# Mutating a nanobody against a bacterial GAF domain protein

The target was a GAF domain-containing protein from Burkholderiaceae: MTNDDKPAAGDSQQQAEALQALAGYLERSLDRACSVIMMRHTADVCTVYLGDPESPRAELKQIGAISIPLANEMLASTSSGANLLQIGDQHYRFSRIFGQVDGVAAVVFAAL

The starting binder was a 112-residue nanobody: EVQLVESGGGLVQAGGSLRLSCVASGITIRDLFMAWYRQPPGNERDWVATIFGDETDYADSVKGRFTVSRDNAKNTLYLQMNSLEPEDTATYYCWDFNNAIWGQGTLVTVSS

Computed backbone of the complex, before any changes:
Amino acid sequence: MTNDDKPAAGDSQQQAEALQALAGYLERSLDRACSVIMMRHTADVCTVYLGDPESPRAELKQIGAISIPLANEMLASTSSGANLLQIGDQHYRFSRIFGQVDGVAAVVFAAL
Amino acid sequence: EVQLVESGGGLVQAGGSLRLSCVASGITIRDLFMAWYRQPPGNERDWVATIFGDETDYADSVKGRFTVSRDNAKNTLYLQMNSLEPEDTATYYCWDFNNAIWGQGTLVTVSS
Repeated sequence: MTNDDKPAAGDSQQQAEALQALAGYLERSLDRACSVIMMRHTADVCTVYLGDPESPRAELKQIGAISIPLANEMLASTSSGANLLQIGDQHYRFSRIFGQVDGVAAVVFAAL
Repeated sequence: EVQLVESGGGLVQAGGSLRLSCVASGITIRDLFMAWYRQPPGNERDWVATIFGDETDYADSVKGRFTVSRDNAKNTLYLQMNSLEPEDTATYYCWDFNNAIWGQGTLVTVSS
């Protein structure tokens, strides 16, 4: 009855890895007062940027790339809209929305 | 091998309704992150709606008028569009985040 209805999440180790990666990106976004933007081009990875999702992709700073399973676990472990999660000893408050950059689908995490 | 095929577009008068379909083959869409985007003539693609599990989200311009849904038995994503306006004129695409695949699109024209 009290079960959360999330789709099949990975094991607790995969969830922890995904959330720890997200926390690191969020902290970097706070340092620059911007958003974390994940994009799938046509490669086997998600490319991670910092910047303003309303800016052209050329103006975004690429800060990493993550595997598709890790990106999917970040999505499975978070909710659309506002999130408040404890990751390690820290609490993170952020929004997750879908959008686009230069007409290409993007996932945006913005610290609140 | 993975394909998304949109259908259901056409000419409709303002105030009318249409339902778009996106039939997937080569993948099972249950629990995938999927979305609808649209490209107005001469413009970039804009995000319209997203579905993941039971979570949905919508662009402000379509909230209350459009509904995204999924029929897992038919492996089909739907977009129900009500109270259509001329500004809704666009080619509509479905998007599969997991495989980074767009469909070919279906044209919706809303006349006044």

The site combined a helical stretch of the target (I68, A71, N72, L75, A76), strand residues (C46, R96, F98, V107) and loops carrying R40, S80 and the segment from G99 to A105. It offered hydrophobic side chains, two arginines and backbone groups available for hydrogen bonding.

None of these binders was made or tested, and all structures and binding effects are predictions. Each trial mutated the best design so far, called the parent. Numbering is sequential along each chain and follows no antibody scheme.

## Trial 1: T50E

T50E gave a predicted loss. In the parent, this CDR2 threonine rested against target F98, whereas the mutant could not be placed reliably on the target. A charged carboxylate was probably a poor neighbour for the phenyl ring.

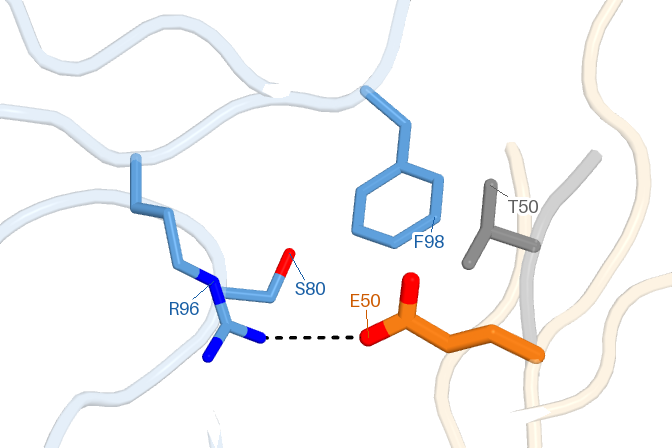
T50E is shown with the old side chain in gray, the new one in orange, and target S80, R96 and F98 in blue. Each close-up shows one of several predicted models, with close polar atoms joined by dashes; a bond that most other predictions lack is treated as absent in the text.

## Trial 2: F97Y

F97Y, in CDR3, led to a predicted loss. The binder's phenylalanine had nestled among target R40, C46, L75 and V107, with its backbone hydrogen-bonded to R40. The tyrosine version had no dependable binding geometry, perhaps because its hydroxyl lacked room or a partner in that largely nonpolar pocket.

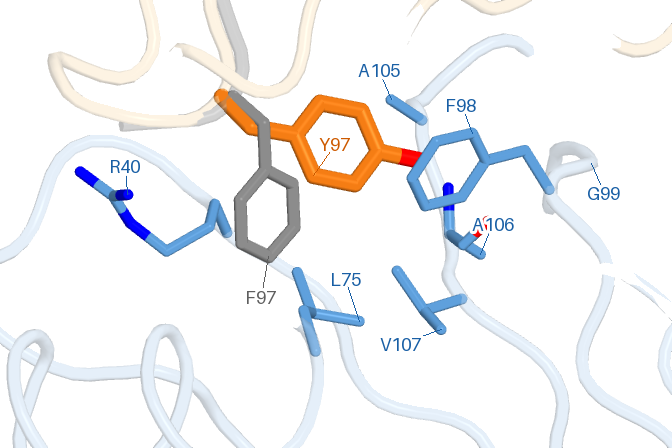
F97Y is shown among target residues including R40, L75, F98 and V107.

## Trial 3: F97E

The result of F97E was a predicted loss. It replaced the ring lying against target C46, L75 and V107 with an acid, and the complex became uncertain. Glutamate could in principle pair with target R40, but that apparently did not make up for the missing hydrophobic surface.

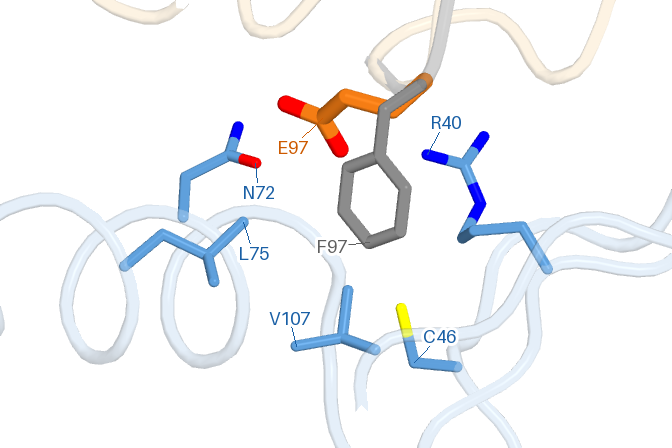
F97E appears with target R40, C46, N72, L75 and V107.

## Trial 4: F52L and A100G

Together, F52L and A100G produced a predicted loss. Binder F52, in CDR2, had touched target A76, while A100, in CDR3, had touched target R40. Both mutations removed packing surface, but with no trustworthy model of the double mutant, neither could be singled out.

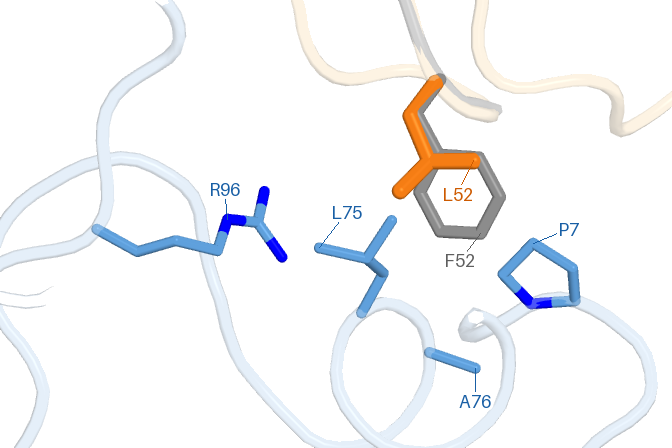
F52L is drawn beside target P7, L75, A76 and R96.

## Trial 5: F33L and F97A

Pairing F33L with F97A brought a predicted loss. The parent's F33, in CDR1, lay against target L75, R96 and F98, and its F97 filled the neighbouring pocket. No clear binding mode emerged. Alanine would leave that pocket mostly empty, although this trial alone could not separate the two mutations.

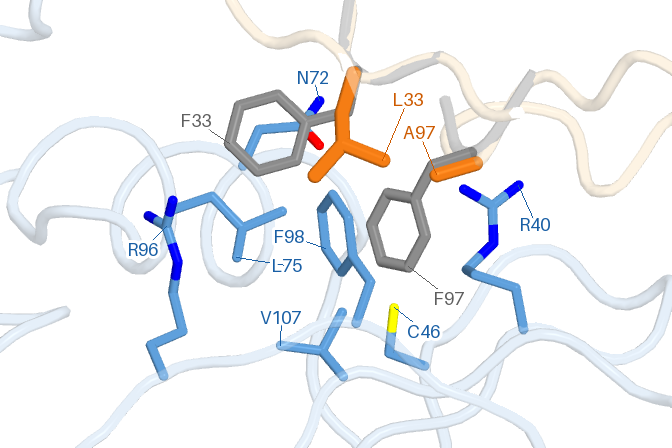
F97A and F33L are shown with target residues including R40, L75, R96 and F98.

## Trial 6: D57N

D57N came out as a predicted loss. The CDR2 aspartate had hydrogen-bonded to target S80, and the mutant's placement was unresolved. Asparagine is similar in size and can also form hydrogen bonds, so this contact did not explain the result.

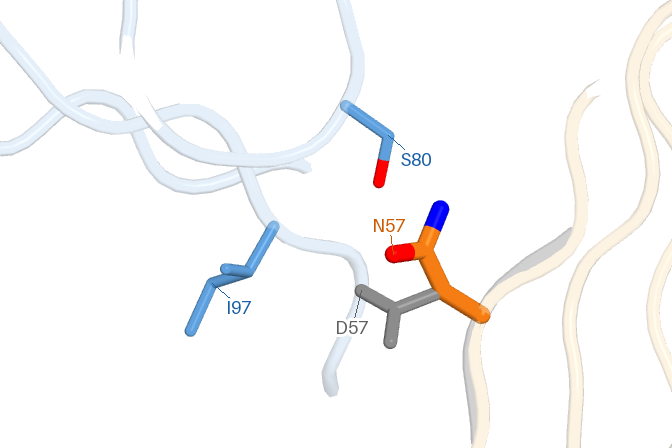
D57N appears next to target S80 and I97.

## Trial 7: F97T

A predicted loss followed F97T, which left the binder without a convincing fit. Short, branched threonine probably could not span the space between target R40, C46, L75 and V107 as the phenyl ring had.

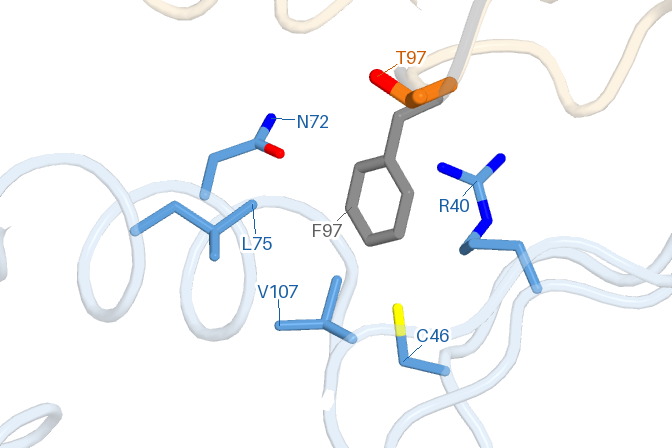
F97T is drawn with target R40, C46, N72, L75 and V107.

## Trial 8: N98L and A100W

The CDR3 mutations N98L and A100W gave a predicted loss. Binder N98 had hydrogen-bonded to target N72 and, through its backbone, to target R40, which binder A100 also touched. Leucine cannot make the side-chain bond, and tryptophan may have crowded the arginine. The modelled complex was too uncertain to distinguish these explanations.

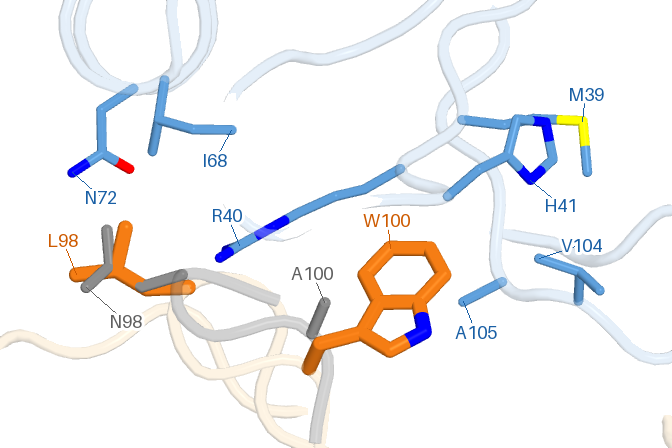
A100W and N98L appear among target residues including R40, I68 and N72.

## Trial 9: F33L

On its own, F33L delivered a large predicted gain and became the parent. Leucine kept the contacts with target L75 and F98 and gave up the one with R96. Elsewhere, binder R45 gained a hydrogen bond to the backbone of target G103, and binder D57 settled against target S80.

A smaller, still hydrophobic side chain may have let the surfaces seat better. The result also pointed to F97A as the likely problem in trial 5.

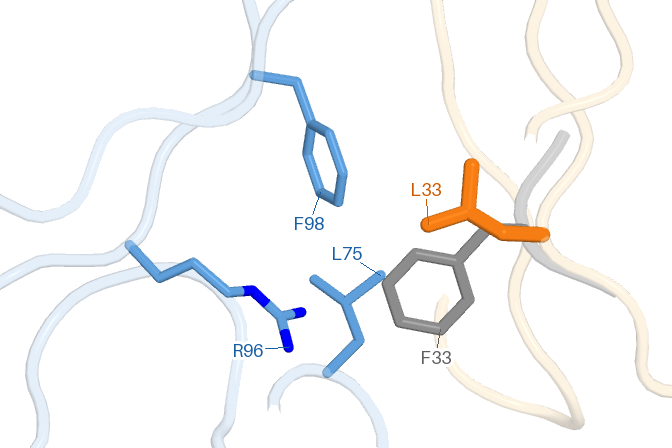
F33L is shown against target L75, R96 and F98.

## Trial 10: F52W

F52W caused a large predicted loss. In the new parent, binder F52 lay on both L75 and A76 of the target helix. With tryptophan there was no reliable arrangement, suggesting that the double ring was too broad for this spot.

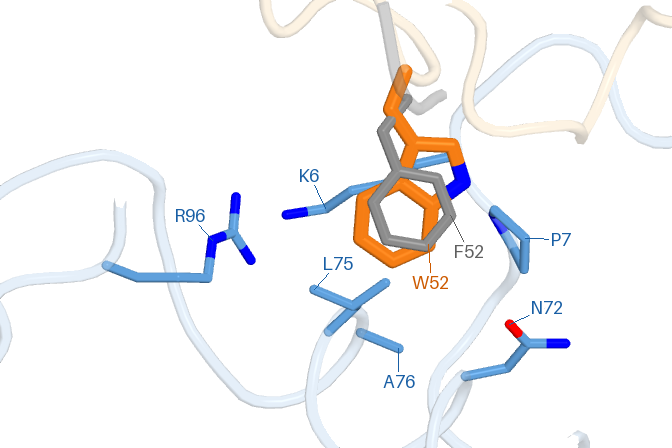
F52W is drawn with target residues including N72, L75, A76 and R96.

## Trial 11: T50S and F52N

With T50S and F52N, the predicted loss was large. The parent's T50 had covered part of target F98, and its F52 had covered target L75 and A76. The mutant could not be positioned with confidence. Both changes stripped nonpolar surface from CDR2, and either could have been responsible.

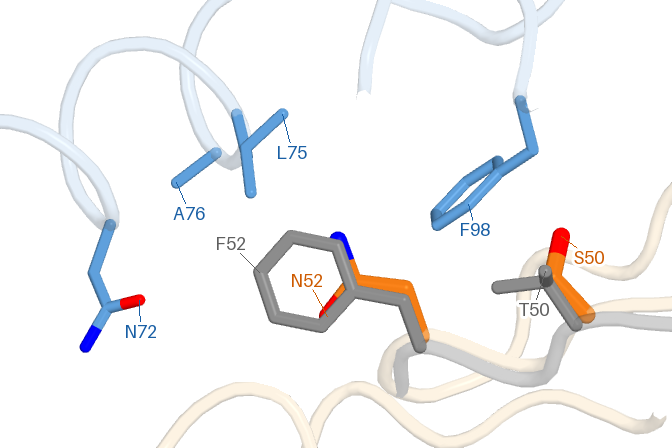
F52N and T50S appear with target N72, L75, A76 and F98.

## Trial 12: F52Y

F52Y earned a predicted gain and was carried forward with F33L. The tyrosine packed against target L75 and F98 and hydrogen-bonded to the backbone of A76. It seemed to suit this position by keeping a single aromatic ring while adding a hydroxyl that had a partner.

The binder also shifted. Its framework Y37 left target G99 to touch V104 and bond to the A105 backbone. Binder W47 picked up packing with target Q100, while binder R45 lost its bond to target G103.

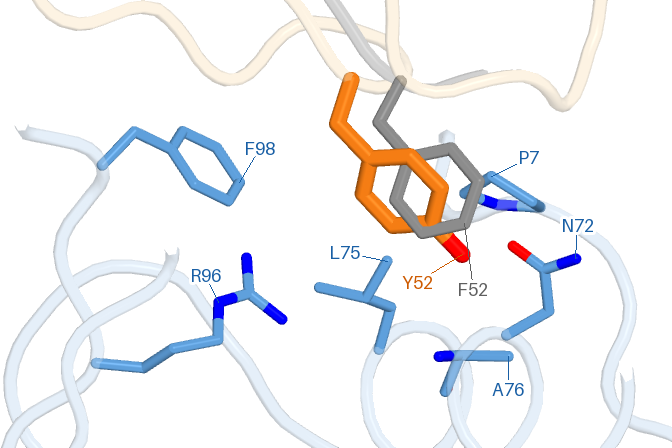
F52Y is shown among target residues including L75, A76 and F98.

## Trial 13: L33Y

L33Y resulted in a large predicted loss. Tyrosine still met target F98, but touched V107 in place of L75. Binder W47 lost its packing with target F98, binder D57 its bond to that residue's backbone, and binder W95 its contact with target R40. Leucine had now outperformed two aromatic residues here, suggesting that a ring was too bulky for the surrounding interface to close well.

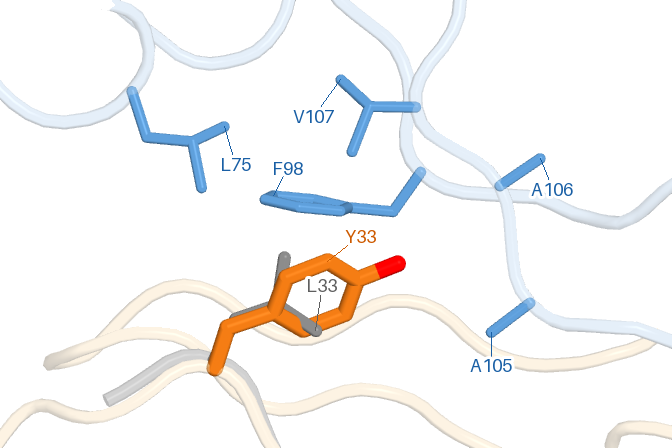
L33Y appears with target L75, F98, A105, A106 and V107.

## Trial 14: N99M

For N99M, the outcome was a predicted loss. This CDR3 asparagine had only grazed target R40 and A43, and methionine only grazed R40. Binder W47 lost contact with target F98, but the local contacts offered no clear explanation.

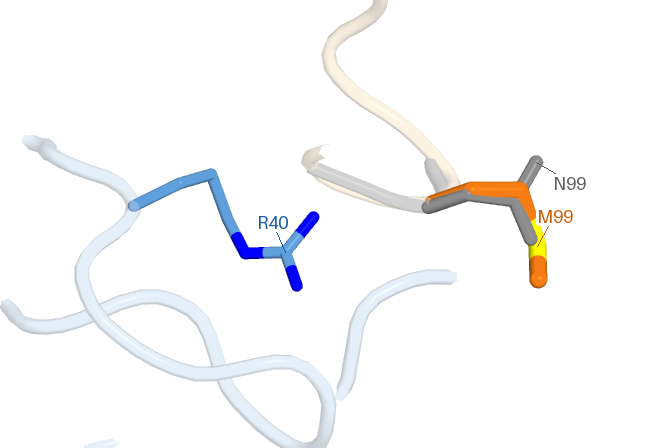
N99M is drawn near target R40.

## Trial 15: E55H and A100Q

Combining E55H and A100Q led to a large predicted loss. Binder E55, in CDR2, had formed a salt bridge with target R96, touched S80 and bonded to its backbone. Histidine exchanged all of this for contact with target A76. Binder Q100 stayed against target R40 and added a hydrogen bond to target R57.

The binder moved as well, separating its L33 from target F98 and returning its Y37 to target G99. Losing the charge pair was a plausible cause, though neither mutation was tried alone.

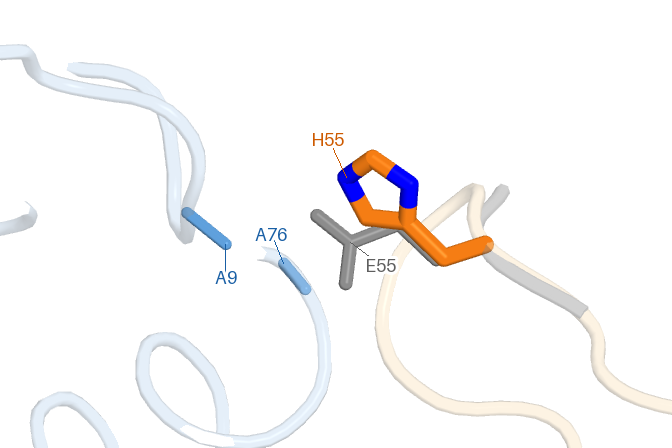
E55H is shown with target A9 and A76.

## Trial 16: Y52A

A large predicted loss came with Y52A. Alanine removed both the ring that met target L75 and F98 and the hydroxyl that reached A76, and no well-defined complex remained. A methyl group was probably too short to bridge helix and strand.

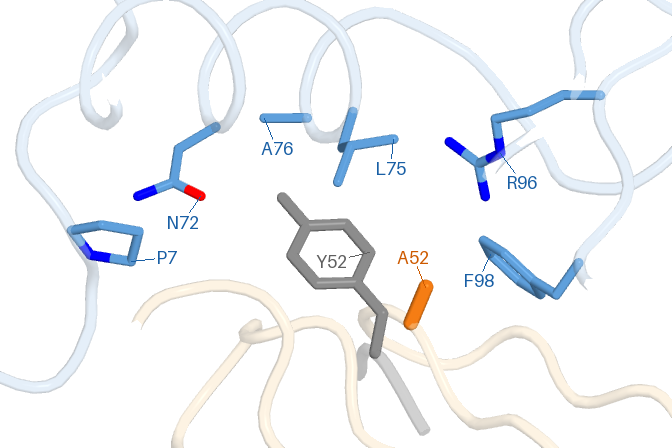
Y52A appears among target residues including L75, A76 and F98.

## Trial 17: F97Y

Repeated in the current parent, F97Y gave a large predicted loss. Binder F97 now sat against target R40, C46 and A71, still with its backbone bond to R40. Tyrosine again left the binding mode in doubt. The hydroxyl that found a partner at binder position 52 apparently could not be accommodated here.

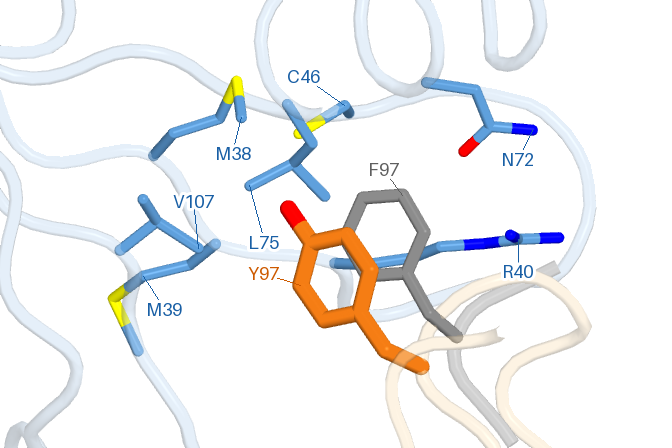
F97Y is drawn with target residues including R40, C46, N72 and L75.

## Trial 18: L32I and D57A

L32I with D57A yielded a predicted gain, and both entered the parent. Binder position 32, in CDR1, made no consistent target contact before or after. Binder D57 had by now come to lie against target F98 and bond to its backbone, and alanine kept only the packing.

Binder E55 gained contact with target F98 and lost its bond to S80. Binder W47 traded packing with target F98 for G103, and binder Y37 lost its packing with target A105. Removing a charge beside the F98 ring may have helped, but an indirect effect of L32I could not be excluded.

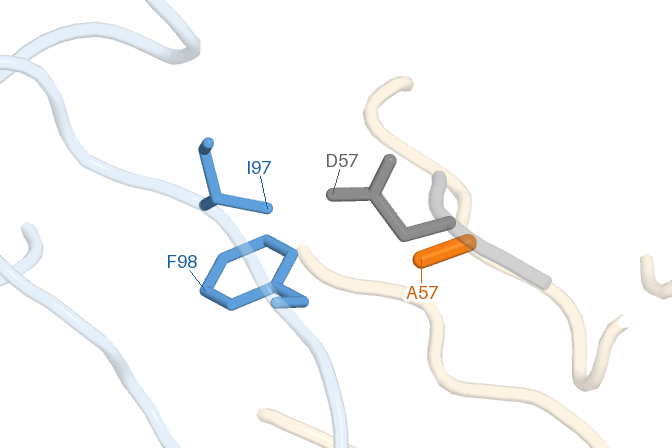
D57A is shown beside target I97 and F98.

## Trial 19: N98D

N98D left predicted binding essentially unchanged, so the parent was kept. Aspartate preserved the hydrogen bonds to target R40 and N72. Contact with target I68 disappeared, while binder F97 gained one with target N72. The similarly shaped amide and acid seemed able to do the same job.

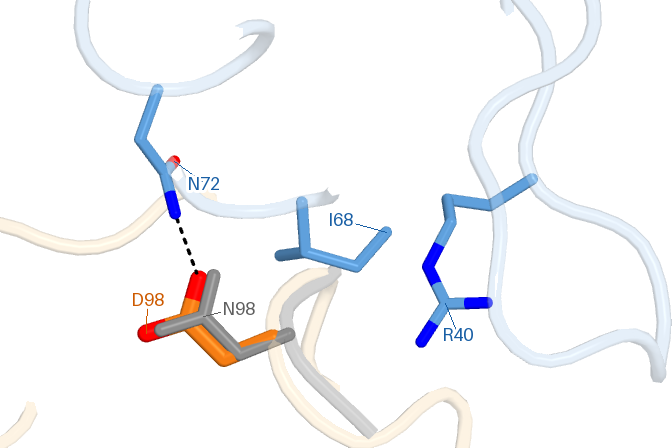
N98D appears with target R40, I68 and N72.

## The final design

The best design carried L32I, F33L, F52Y and D57A, a large predicted gain over the start, and its interface was modelled with confidence.

Its sequence was: EVQLVESGGGLVQAGGSLRLSCVASGITIRDILMAWYRQPPGNERDWVATIYGDETAYADSVKGRFTVSRDNAKNTLYLQMNSLEPEDTATYYCWDFNNAIWGQGTLVTVSS

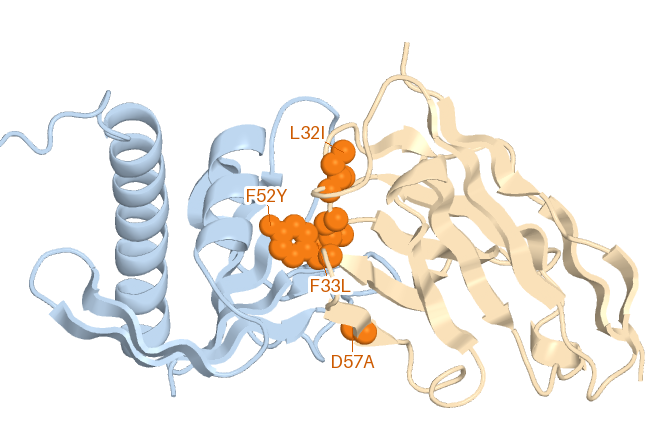
The whole complex is shown with the target in pale blue, the binder in pale orange and the side chains changed from the start as orange spheres.

## What this target wants from a binder

The predictions favored a closely fitted hydrophobic cover over target L75 and F98. At binder position 33, that meant leucine over phenylalanine or tyrosine. At position 52, it meant tyrosine, which also bonded to the backbone of target A76, while tryptophan and alanine both brought large predicted losses. Small, uncharged T50 and A57 completed the binder's cover, although A57 was only tried alongside I32, and asparagine at 57 fared poorly in the starting design.

In CDR3, the predictions favored phenylalanine at 97, against target R40 and C46, and either asparagine or aspartate at 98 to bond with target N72. The best model also kept binder E55 paired with target R96, a small binder A100 against target R40, and framework Y37 and W47 along the target's G99 to A105 loop, though no trial isolated those positions.

The changes to avoid, by these predictions, were an aromatic ring at binder position 33, glutamate at 50, a much larger or smaller residue at 52, methionine at 99, and every replacement tried for F97, even one that added only a hydroxyl.